The target is a lipid/polyisoprenoid-binding YceI-like domain-containing protein from Flavobacteriaceae.

Target sequence: MRRLLLAYFTLLCVLPSLHAQSISIIELEAEIQFLFVDDDVDGTLSNFKFSGAINLDDLANSDFSGSVAMETLDTDNWFRDRHLRSKKYFNNKVYPLLTFKSTSVSGTGSEFLIRGNLTIKGISRPVTFNFRKLPGKLQGTTQINTSQYDIMIHDDTSRNLVEVTITLPYTTL

Starting minibinder sequence: MPKPFEELSEEEKEKFDEGFKIFEKNRDKKYKGVPKEERKKENKKLIAKIKKAYMNGDFDKMIELMKEN

Structure prediction before any mutation:
Amino acid sequence: MRRLLLAYFTLLCVLPSLHAQSISIIELEAEIQFLFVDDDVDGTLSNFKFSGAINLDDLANSDFSGSVAMETLDTDNWFRDRHLRSKKYFNNKVYPLLTFKSTSVSGTGSEFLIRGNLTIKGISRPVTFNFRKLPGKLQGTTQINTSQYDIMIHDDTSRNLVEVTITLPYTTL
Amino acid sequence: MPKPFEELSEEEKEKFDEGFKIFEKNRDKKYKGVPKEERKKENKKLIAKIKKAYMNGDFDKMIELMKEN
């Protein structure tokens, strides 16, 4: 009797850990934050759409793909935002979406790398996000250079660095 | 309705680009060493005046305000 109860209790403690950790991204709560490093200008992008599928127990086979709308660019200065969206820079009229499509995921536990292609202004470049799992959300960071996308904010390409932080709140399925 | 930026003449686009550079330079100089959130708060009034001039179709006033110290 005692051995059967102990074995049953041990089996029950293992079974909950076998549950799939598929998640649903809460798109309306997703945050895409950026900093133009040299200019010390921060801002946000929104109208985030997730088009992937994530299983926290199987990151290697997960798809981290999505988009944000360039028209939502917000640096808390409307005429800077119109200037940045113009043909000279992000050219929002022709290229309304920034898109990312993951190609591989690697890493251990609560920290992992997501490699993929970021498309801005119709130009695709490989980027690597450093992601971590936080309570109820995933947070990723990367650095890009806008000159790689024909966006010359400064003629000196070293001044076109942008730090990006993506925060993806989720629910378990 | 104000003229869309893509419909600006080349002269108007050049004036806007110059005004934007002066605005950024003057703000950086004026608020050097001021915490970013406080700097944003202080700039909101001027940014709102610039928007009002644009919405009124007063391009020259908009540029004048962008160059304000």
């Amino acid at each position: 009797m005692r051995r059967l109860l102990l074995a049953y209790f041990t089996l029950l403690c293992v079974l909950p850990s076998l549950h799939a950790q598929s998640i649903s991204i809460i798109e309306l709560e997703a945050e895409i934050q950026f900093l133009f490093v040299d200019d010390d200008v921060d801002g946000t992008l929104s109208n985030f759409k997730f088009s992937g599928a994530i299983n926290l127990d199987d990151l290697a086979n997960s798809d981290f793909s999505g988009s944000v709308a360039m028209e939502t660019l917000d640096t808390d200065n409307w005429f800077r935002d119109r200037h940045l969206r113009s043909k000279k820079y992000f050219n929002n009229k022709v290229y309304p979406l920034l898109t990312f499509k993951s190609t591989s995921v690697s890493g251990t536990g609560s920290e992992f790398l997501i490699r993929g292609n970021l498309t801005i202004k119709g130009i695709s470049r490989p980027v690597t996000f450093n992601f971590r799992k936080l309570p109820g959300k995933l947070q990723g960071t990367t650095q890009i250079n806008t000159s790689q996308y024909d966006i010359m904010i400064h003629d000196d390409t070293s001044r076109n660095l942008v730090e990006v932080t993506i925060t993806l709140p989720y629910t378990t399925l | 309705m104000p003229k869309p930026f893509e419909e600006l003449s080349e002269e108007e686009k050049e004036k806007f680009d110059e005004g934007f550079k002066i605005f950024e330079k003057n703000r950086d100089k004026k608020y050097k060493g001021v915490p970013k959130e406080e700097r944003k708060k202080e700039n909101k009034k001027l940014i709102a005046k610039i928007k009002k001039a644009y919405m009124n179709g007063d391009f020259d006033k908009m540029i004048e305000l962008m160059k304000e110290n």

Every structure and outcome here is a computed prediction, not a laboratory measurement.

Could the swap Lys51Glu, in the binder's second helix, strengthen binding to the target?

Result: No, predicted binding stays level, and the starting design remains the reference. Lysine and glutamate both rest against the target's Trp78, which suggests that this contact depends little on the sign of the charge.

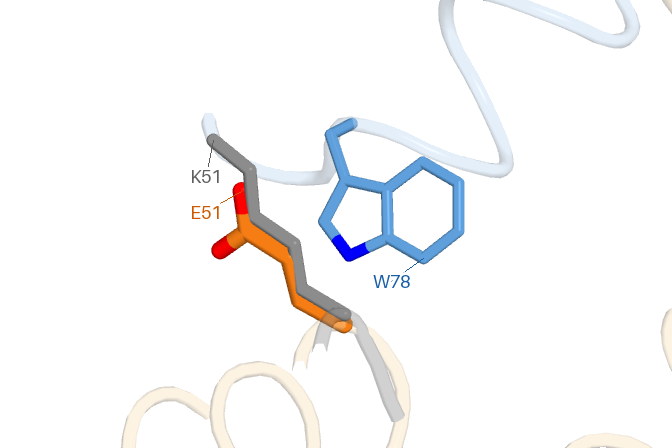
Lys51Glu beside target Trp78, with the old side chain in gray, the new one in orange and target residues in blue. These views use one predicted model apiece and draw its polar contacts as dashes; the text goes by what most predictions agree on, which may be fewer bonds.

How would you classify Glu24Met, in the binder's first helix: affinity-enhancing, affinity-reducing or neutral?

Result: Affinity-reducing, by prediction, so it is dropped. Glu24 forms a salt bridge with the target's Arg80, which uncharged methionine cannot do. The variant has no reliable placement on the target, however, so the lost bridge is not established as the cause.

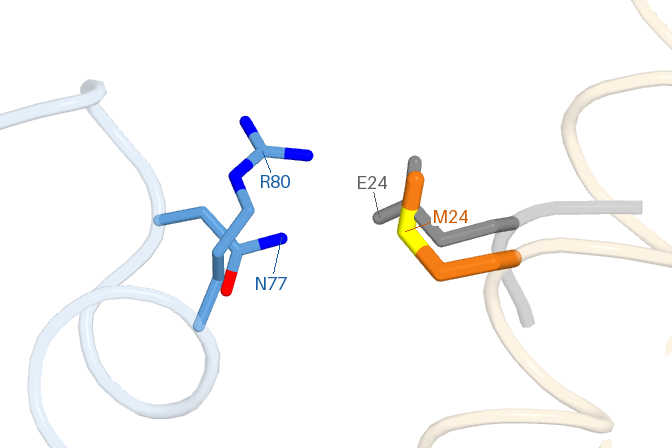
Glu24Met with target Asn77 and Arg80.

Would you expect Pro4Trp, in the binder's opening loop, together with Lys51Leu to destabilise the complex?

Result: Yes, the modelled complex is greatly destabilised, and neither swap is kept. In the reference, Pro4 grazes the target's Arg82 and Lys51 lies against its Trp78. Both replacements are hydrophobic, but their contacts are too uncertain to read, and either could be responsible.

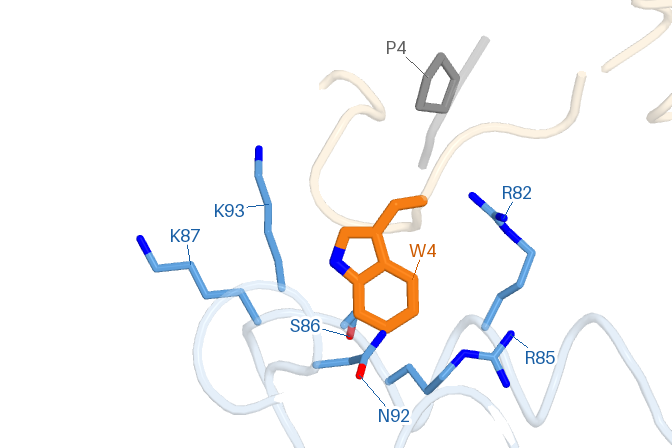
Pro4Trp laid onto the earlier design's pose, near target Arg82, Ser86, Lys87 and Lys93.

With Glu6Ser in the loop and Met62Gly in the third helix, does the binder hold onto the target as well as before?

Result: No, it is predicted to hold on less well, and the reference stands. Ser6 just brushes the target's Lys93, where glutamate has no lasting contact, while Gly62 gives up methionine's packing on target Trp78. Binder Tyr54 gains target Phe79, but binder Arg39 loses its salt bridge to target Asp40. Glycine removes a hydrophobic side chain and tends to loosen helices, a plausible cost, though it is not tested alone.

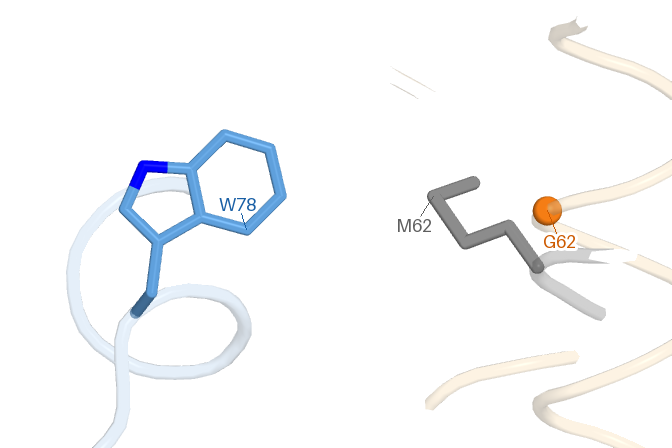
Met62Gly beside target Trp78.

Do Lys36Arg and Ile50Tyr, both in the second helix, make a better, worse or equivalent binder?

Result: A far worse binder, as modelled, so both are discarded. Lys36 pairs with Asp40 and Asp42 on the target's strands, and Ile50 sits against Trp78 and Phe79 on its helix. Arginine keeps the charge, while tyrosine adds a bulky ring that may crowd the aromatic pair. Without a dependable model of the complex, that remains a guess.

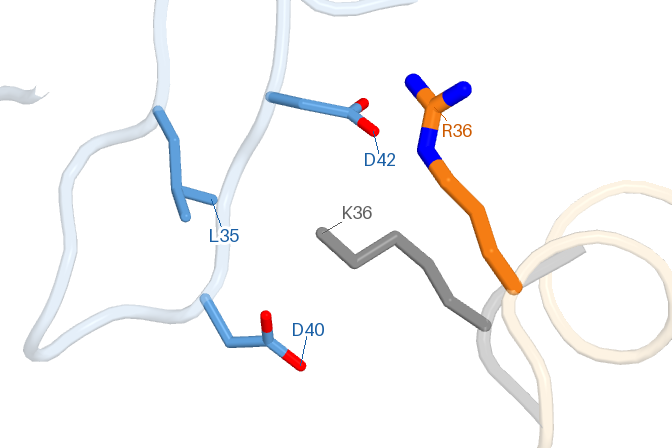
Lys36Arg laid onto the earlier design's pose, with target Leu35, Asp40 and Asp42.

Is Ile50Ala worth pursuing for binding?

Result: Yes, it is predicted to bind better, and it becomes the reference. Isoleucine touches the target's Trp78 and Phe79, whereas alanine touches only Phe79. A small side chain that favors helices may let these two rings settle more comfortably against the binder.

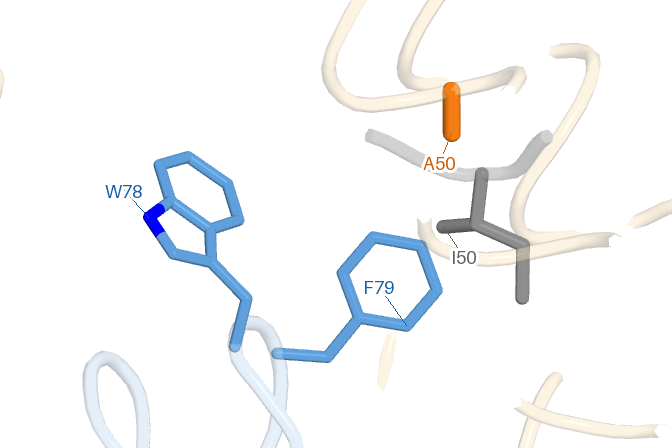
Ile50Ala with target Trp78 and Phe79.

Could Glu7Asp in the loop and Asp17His in the first helix boost binding?

Result: Yes, predicted binding improves, and both swaps enter the reference. Position 7 has no stable target contact before or after. His17 keeps aspartate's hydrogen bond and packing with the target's His83 and adds a hydrogen bond to its Ser86. A ring that can both pack and hydrogen-bond seems suited to this polar patch, although the swaps are not separated.

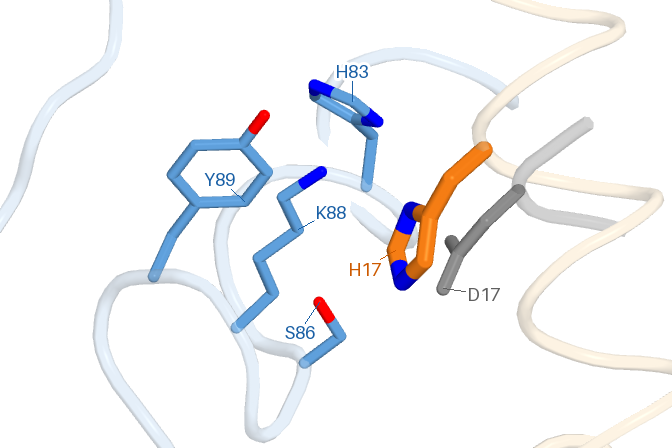
Asp17His among target His83, Ser86, Lys88 and Tyr89.

Is Phe20Arg in the first helix, combined with Met62Phe, affinity-enhancing, affinity-reducing or neutral?

Result: Strongly affinity-reducing in the prediction, and the pair is dropped. Phe20 nestles against the target's Phe79, Arg80 and His83, while Met62 now only skims its Trp78. The variant cannot be placed with confidence. Trading a central aromatic ring for a positive charge near target Arg80 looks costly, but the bulk of Phe62 could also contribute.

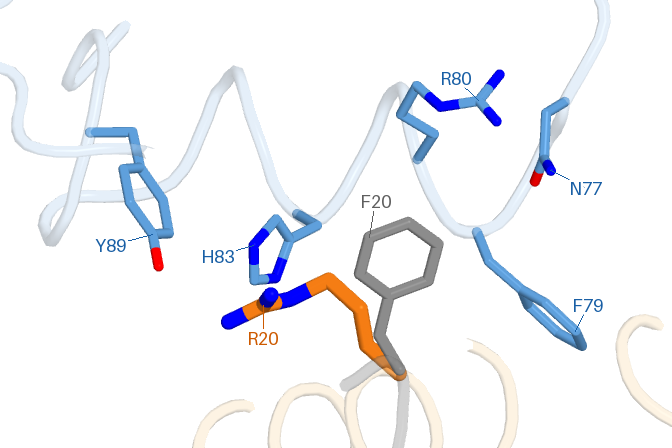
Phe20Arg laid onto the earlier design's pose, with target Phe79, Arg80 and His83.

Would you expect Lys13Leu and Lys21Asp, both in the first helix, to destabilise the complex?

Result: No, the modelled complex is stabilised, and this design becomes the reference. Lys13 has no consistent partner, whereas leucine packs against the target's Lys87, whose long side chain offers a nonpolar surface. Lys21 sits near the like charge of target Lys88, while aspartate lightly touches target His83. The binder's loop also engages further: Phe5 reaches target Trp78, Glu6 packs on target Lys93, and Asp7 forms a salt bridge with that lysine. Added packing and reduced repulsion could both help.

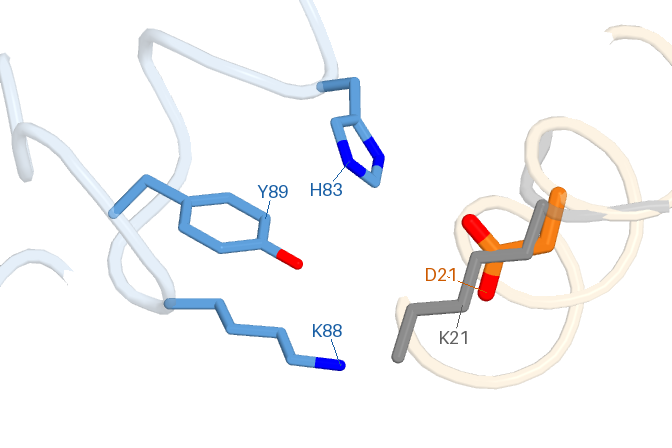
Lys21Asp near target His83, Lys88 and Tyr89.

Does the Glu24Arg variant still hold onto the target as well as before?

Result: Yes, about as well by prediction, so the reference is unchanged. The salt bridge to the target's Arg80 disappears, and arginine finds no regular partner. The bridge therefore seems dispensable in this design. The contacts do not explain why methionine fares worse in the starting design.

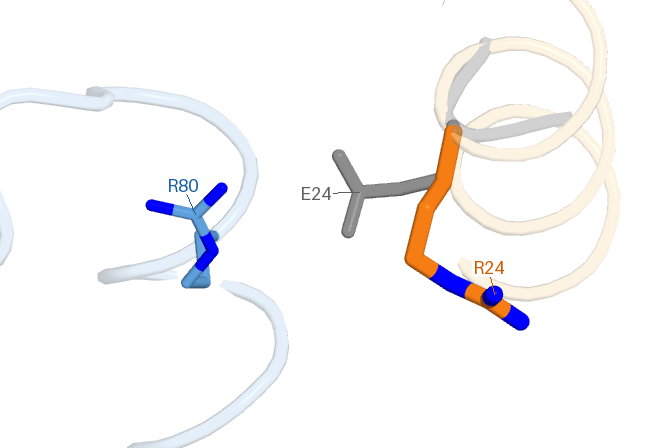
Glu24Arg beside target Arg80.

How would you rate Phe23Ile, in the first helix, with Glu24Trp: better, worse or equivalent?

Result: A much worse binder, as computed, and neither swap is kept. Ile23 loses phenylalanine's contact with the target's Phe79, and Trp24 merely grazes its Arg80 in place of the salt bridge. Binder Ile47 and Met62 leave target Trp78, with Met62 shifting to Phe79. Binder Arg39 gains a bridge to target Asp40, while binder Asp7 loses its bridge to target Lys93. Since Glu24Arg is tolerated, disturbed aromatic packing is a likelier cause than the lost Arg80 bridge.

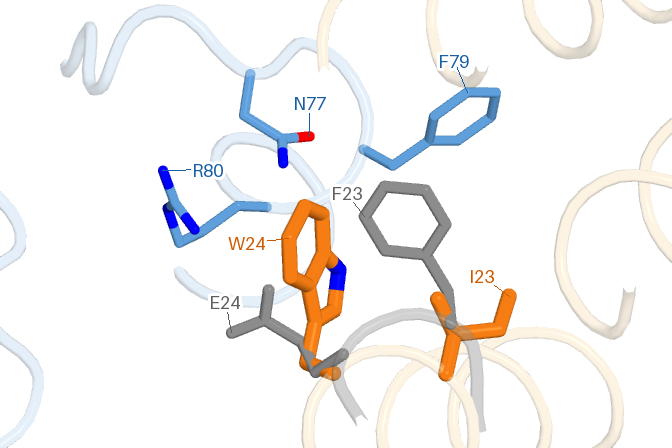
Glu24Trp and Phe23Ile with target Asn77, Phe79 and Arg80.

Is Tyr54Asp, in the second helix, worth pursuing for binding?

Result: No, it is predicted to bind worse and is set aside. Aspartate still touches the target's Trp78, but a short, charged group is probably a poor substitute for a ring there. Binder Phe5 and Ile47 both lose that tryptophan, Phe5 picks up target Ser86, and the bridge from binder Asp7 to target Lys93 breaks. Tyr54 thus appears to support the packing around it.

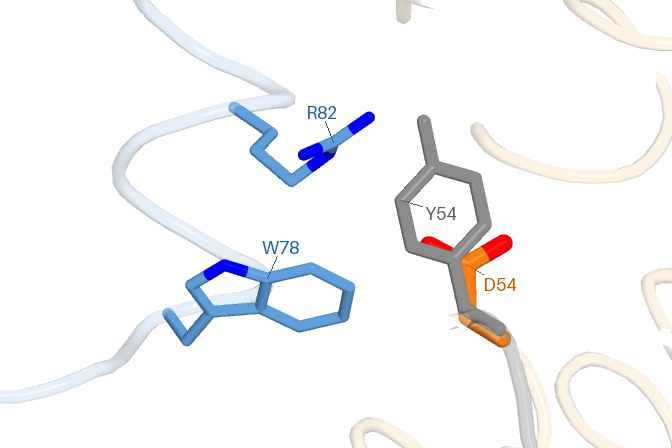
Tyr54Asp with target Trp78 and Arg82.

Could Asp21Lys and Lys29Glu, both in the first helix, boost binding?

Result: No, predicted binding stays level, and the reference keeps Asp21 and Lys29. Position 29 has no persistent target contact in either form. Lys21 replaces a light touch on the target's His83 with renewed closeness to its positive Lys88, at no evident cost. Unless Glu29 compensates, the earlier gain probably owes more to Leu13 than to Asp21.

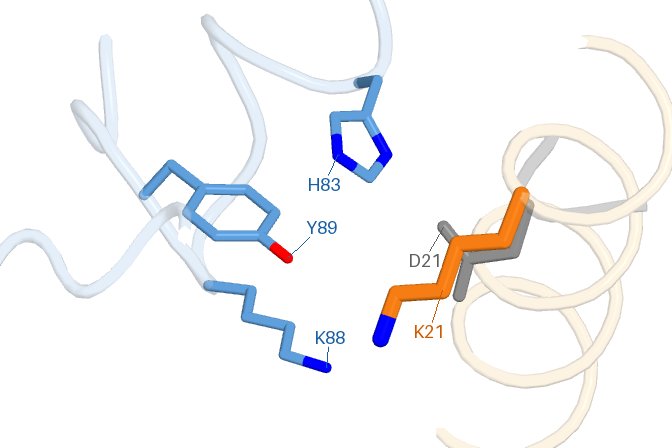
Asp21Lys near target His83, Lys88 and Tyr89.

Would you class Glu6Tyr as affinity-enhancing, affinity-reducing or neutral?

Result: Neutral, as modelled, so Glu6 stays. Both side chains lie along the target's Lys93, suggesting that this loop contact does not need a negative charge and gains little from a ring.

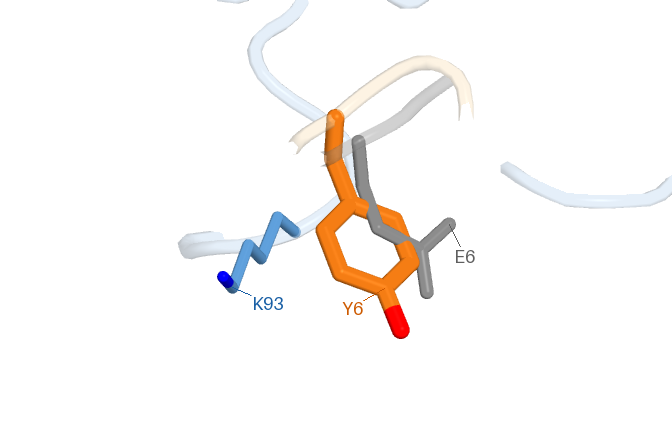
Glu6Tyr beside target Lys93.

Would you expect Phe23Leu with Lys51Arg to destabilise the complex?

Result: Yes, the predicted complex is less stable, and both are dropped. Leu23 still meets the target's Phe79 and Arg51 still meets its Trp78. Yet binder Ile47 and Met62 lose Trp78, and Met62 moves to Phe79. The same shift appears in the design with Phe23Ile, hinting that the binder's ring at 23 keeps this cluster in register, though neither swap there is tested alone.

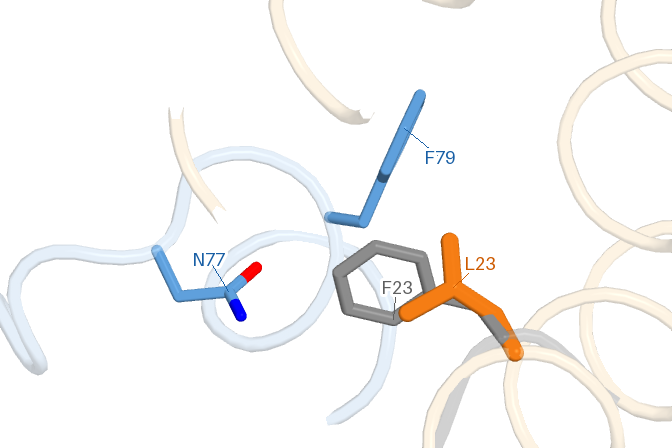
Phe23Leu with target Asn77 and Phe79.

Does the Lys36Ala variant hold onto the target as well as the reference does?

Result: No, its computed hold is weaker, so Lys36 stays. The lysine forms salt bridges with the target's Asp40 and Asp42, packs against Asp40 and hydrogen-bonds to its backbone. Alanine does none of this, so the acidic patch appears to reward a long, positive side chain.

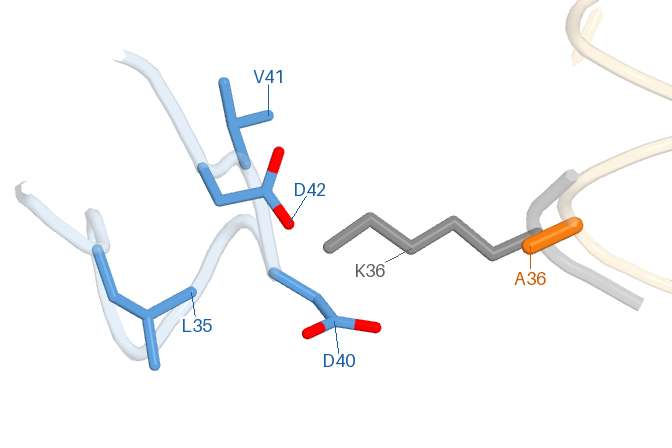
Lys36Ala with target Leu35, Asp40, Val41 and Asp42.

Do Phe5Leu, in the loop, and Leu13Ala give a better, worse or equivalent binder?

Result: A worse binder, by prediction, and the reference stands. Leu5 retains phenylalanine's contacts with the target's Trp78 and Arg82, but Ala13 no longer reaches its Lys87, and binder Glu6 slips off target Lys93. This fits a useful role for Leu13, although losing the ring at 5 may also matter.

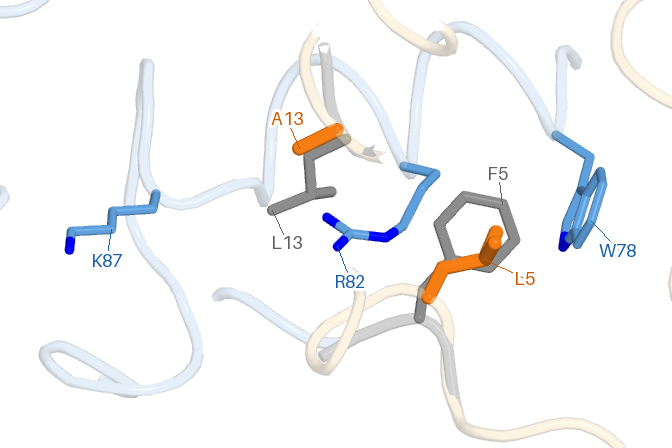
Phe5Leu and Leu13Ala with target Trp78, Arg82 and Lys87.

The best design overall carries Glu7Asp, Lys13Leu, Asp17His, Lys21Asp and Ile50Ala. It is predicted to bind far better than the starting design, with a confidently modelled interface.

Final sequence: MPKPFEDLSEEELEKFHEGFDIFEKNRDKKYKGVPKEERKKENKKLIAKAKKAYMNGDFDKMIELMKEN

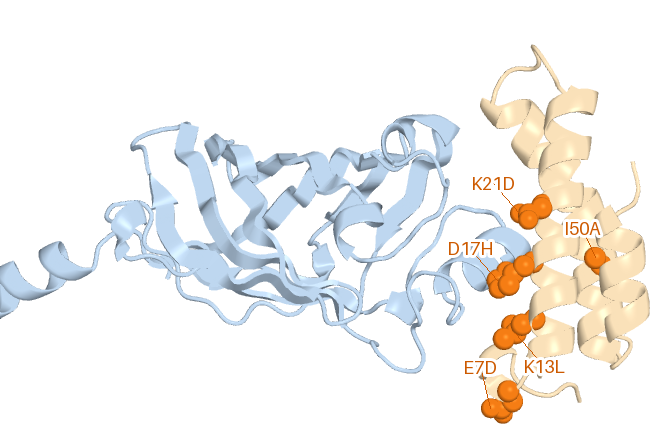
The final complex, with the target in pale blue, the binder in pale orange and side chains that differ from the start as orange spheres.

What does this target want from a binder? The predictions favor a largely hydrophobic cradle for its Trp78 and Phe79, built from binder Phe5, Phe16, Phe20, Phe23, Ile47, Tyr54, Met62 and Met66, with a small residue at 50. Beside it, they favor binder His17 hydrogen-bonding to target His83 and Ser86, and binder Leu13 resting on target Lys87. Binder Lys36 anchors the target's Asp40 and Asp42, and further salt bridges join binder Lys40, Lys44 and Asp7 to target Asp42, Asp76 and Lys93, respectively.

Binder positions 6, 21, 24 and 51 tolerate some changes of charge, though methionine at 24 fares poorly. The predictions argue against aspartate at 54 and against trimming Lys36 to alanine. More tentatively, because these swaps come paired with others, they disfavor replacing the rings at 20 and 23, adding bulk at 50, or putting glycine or phenylalanine at 62.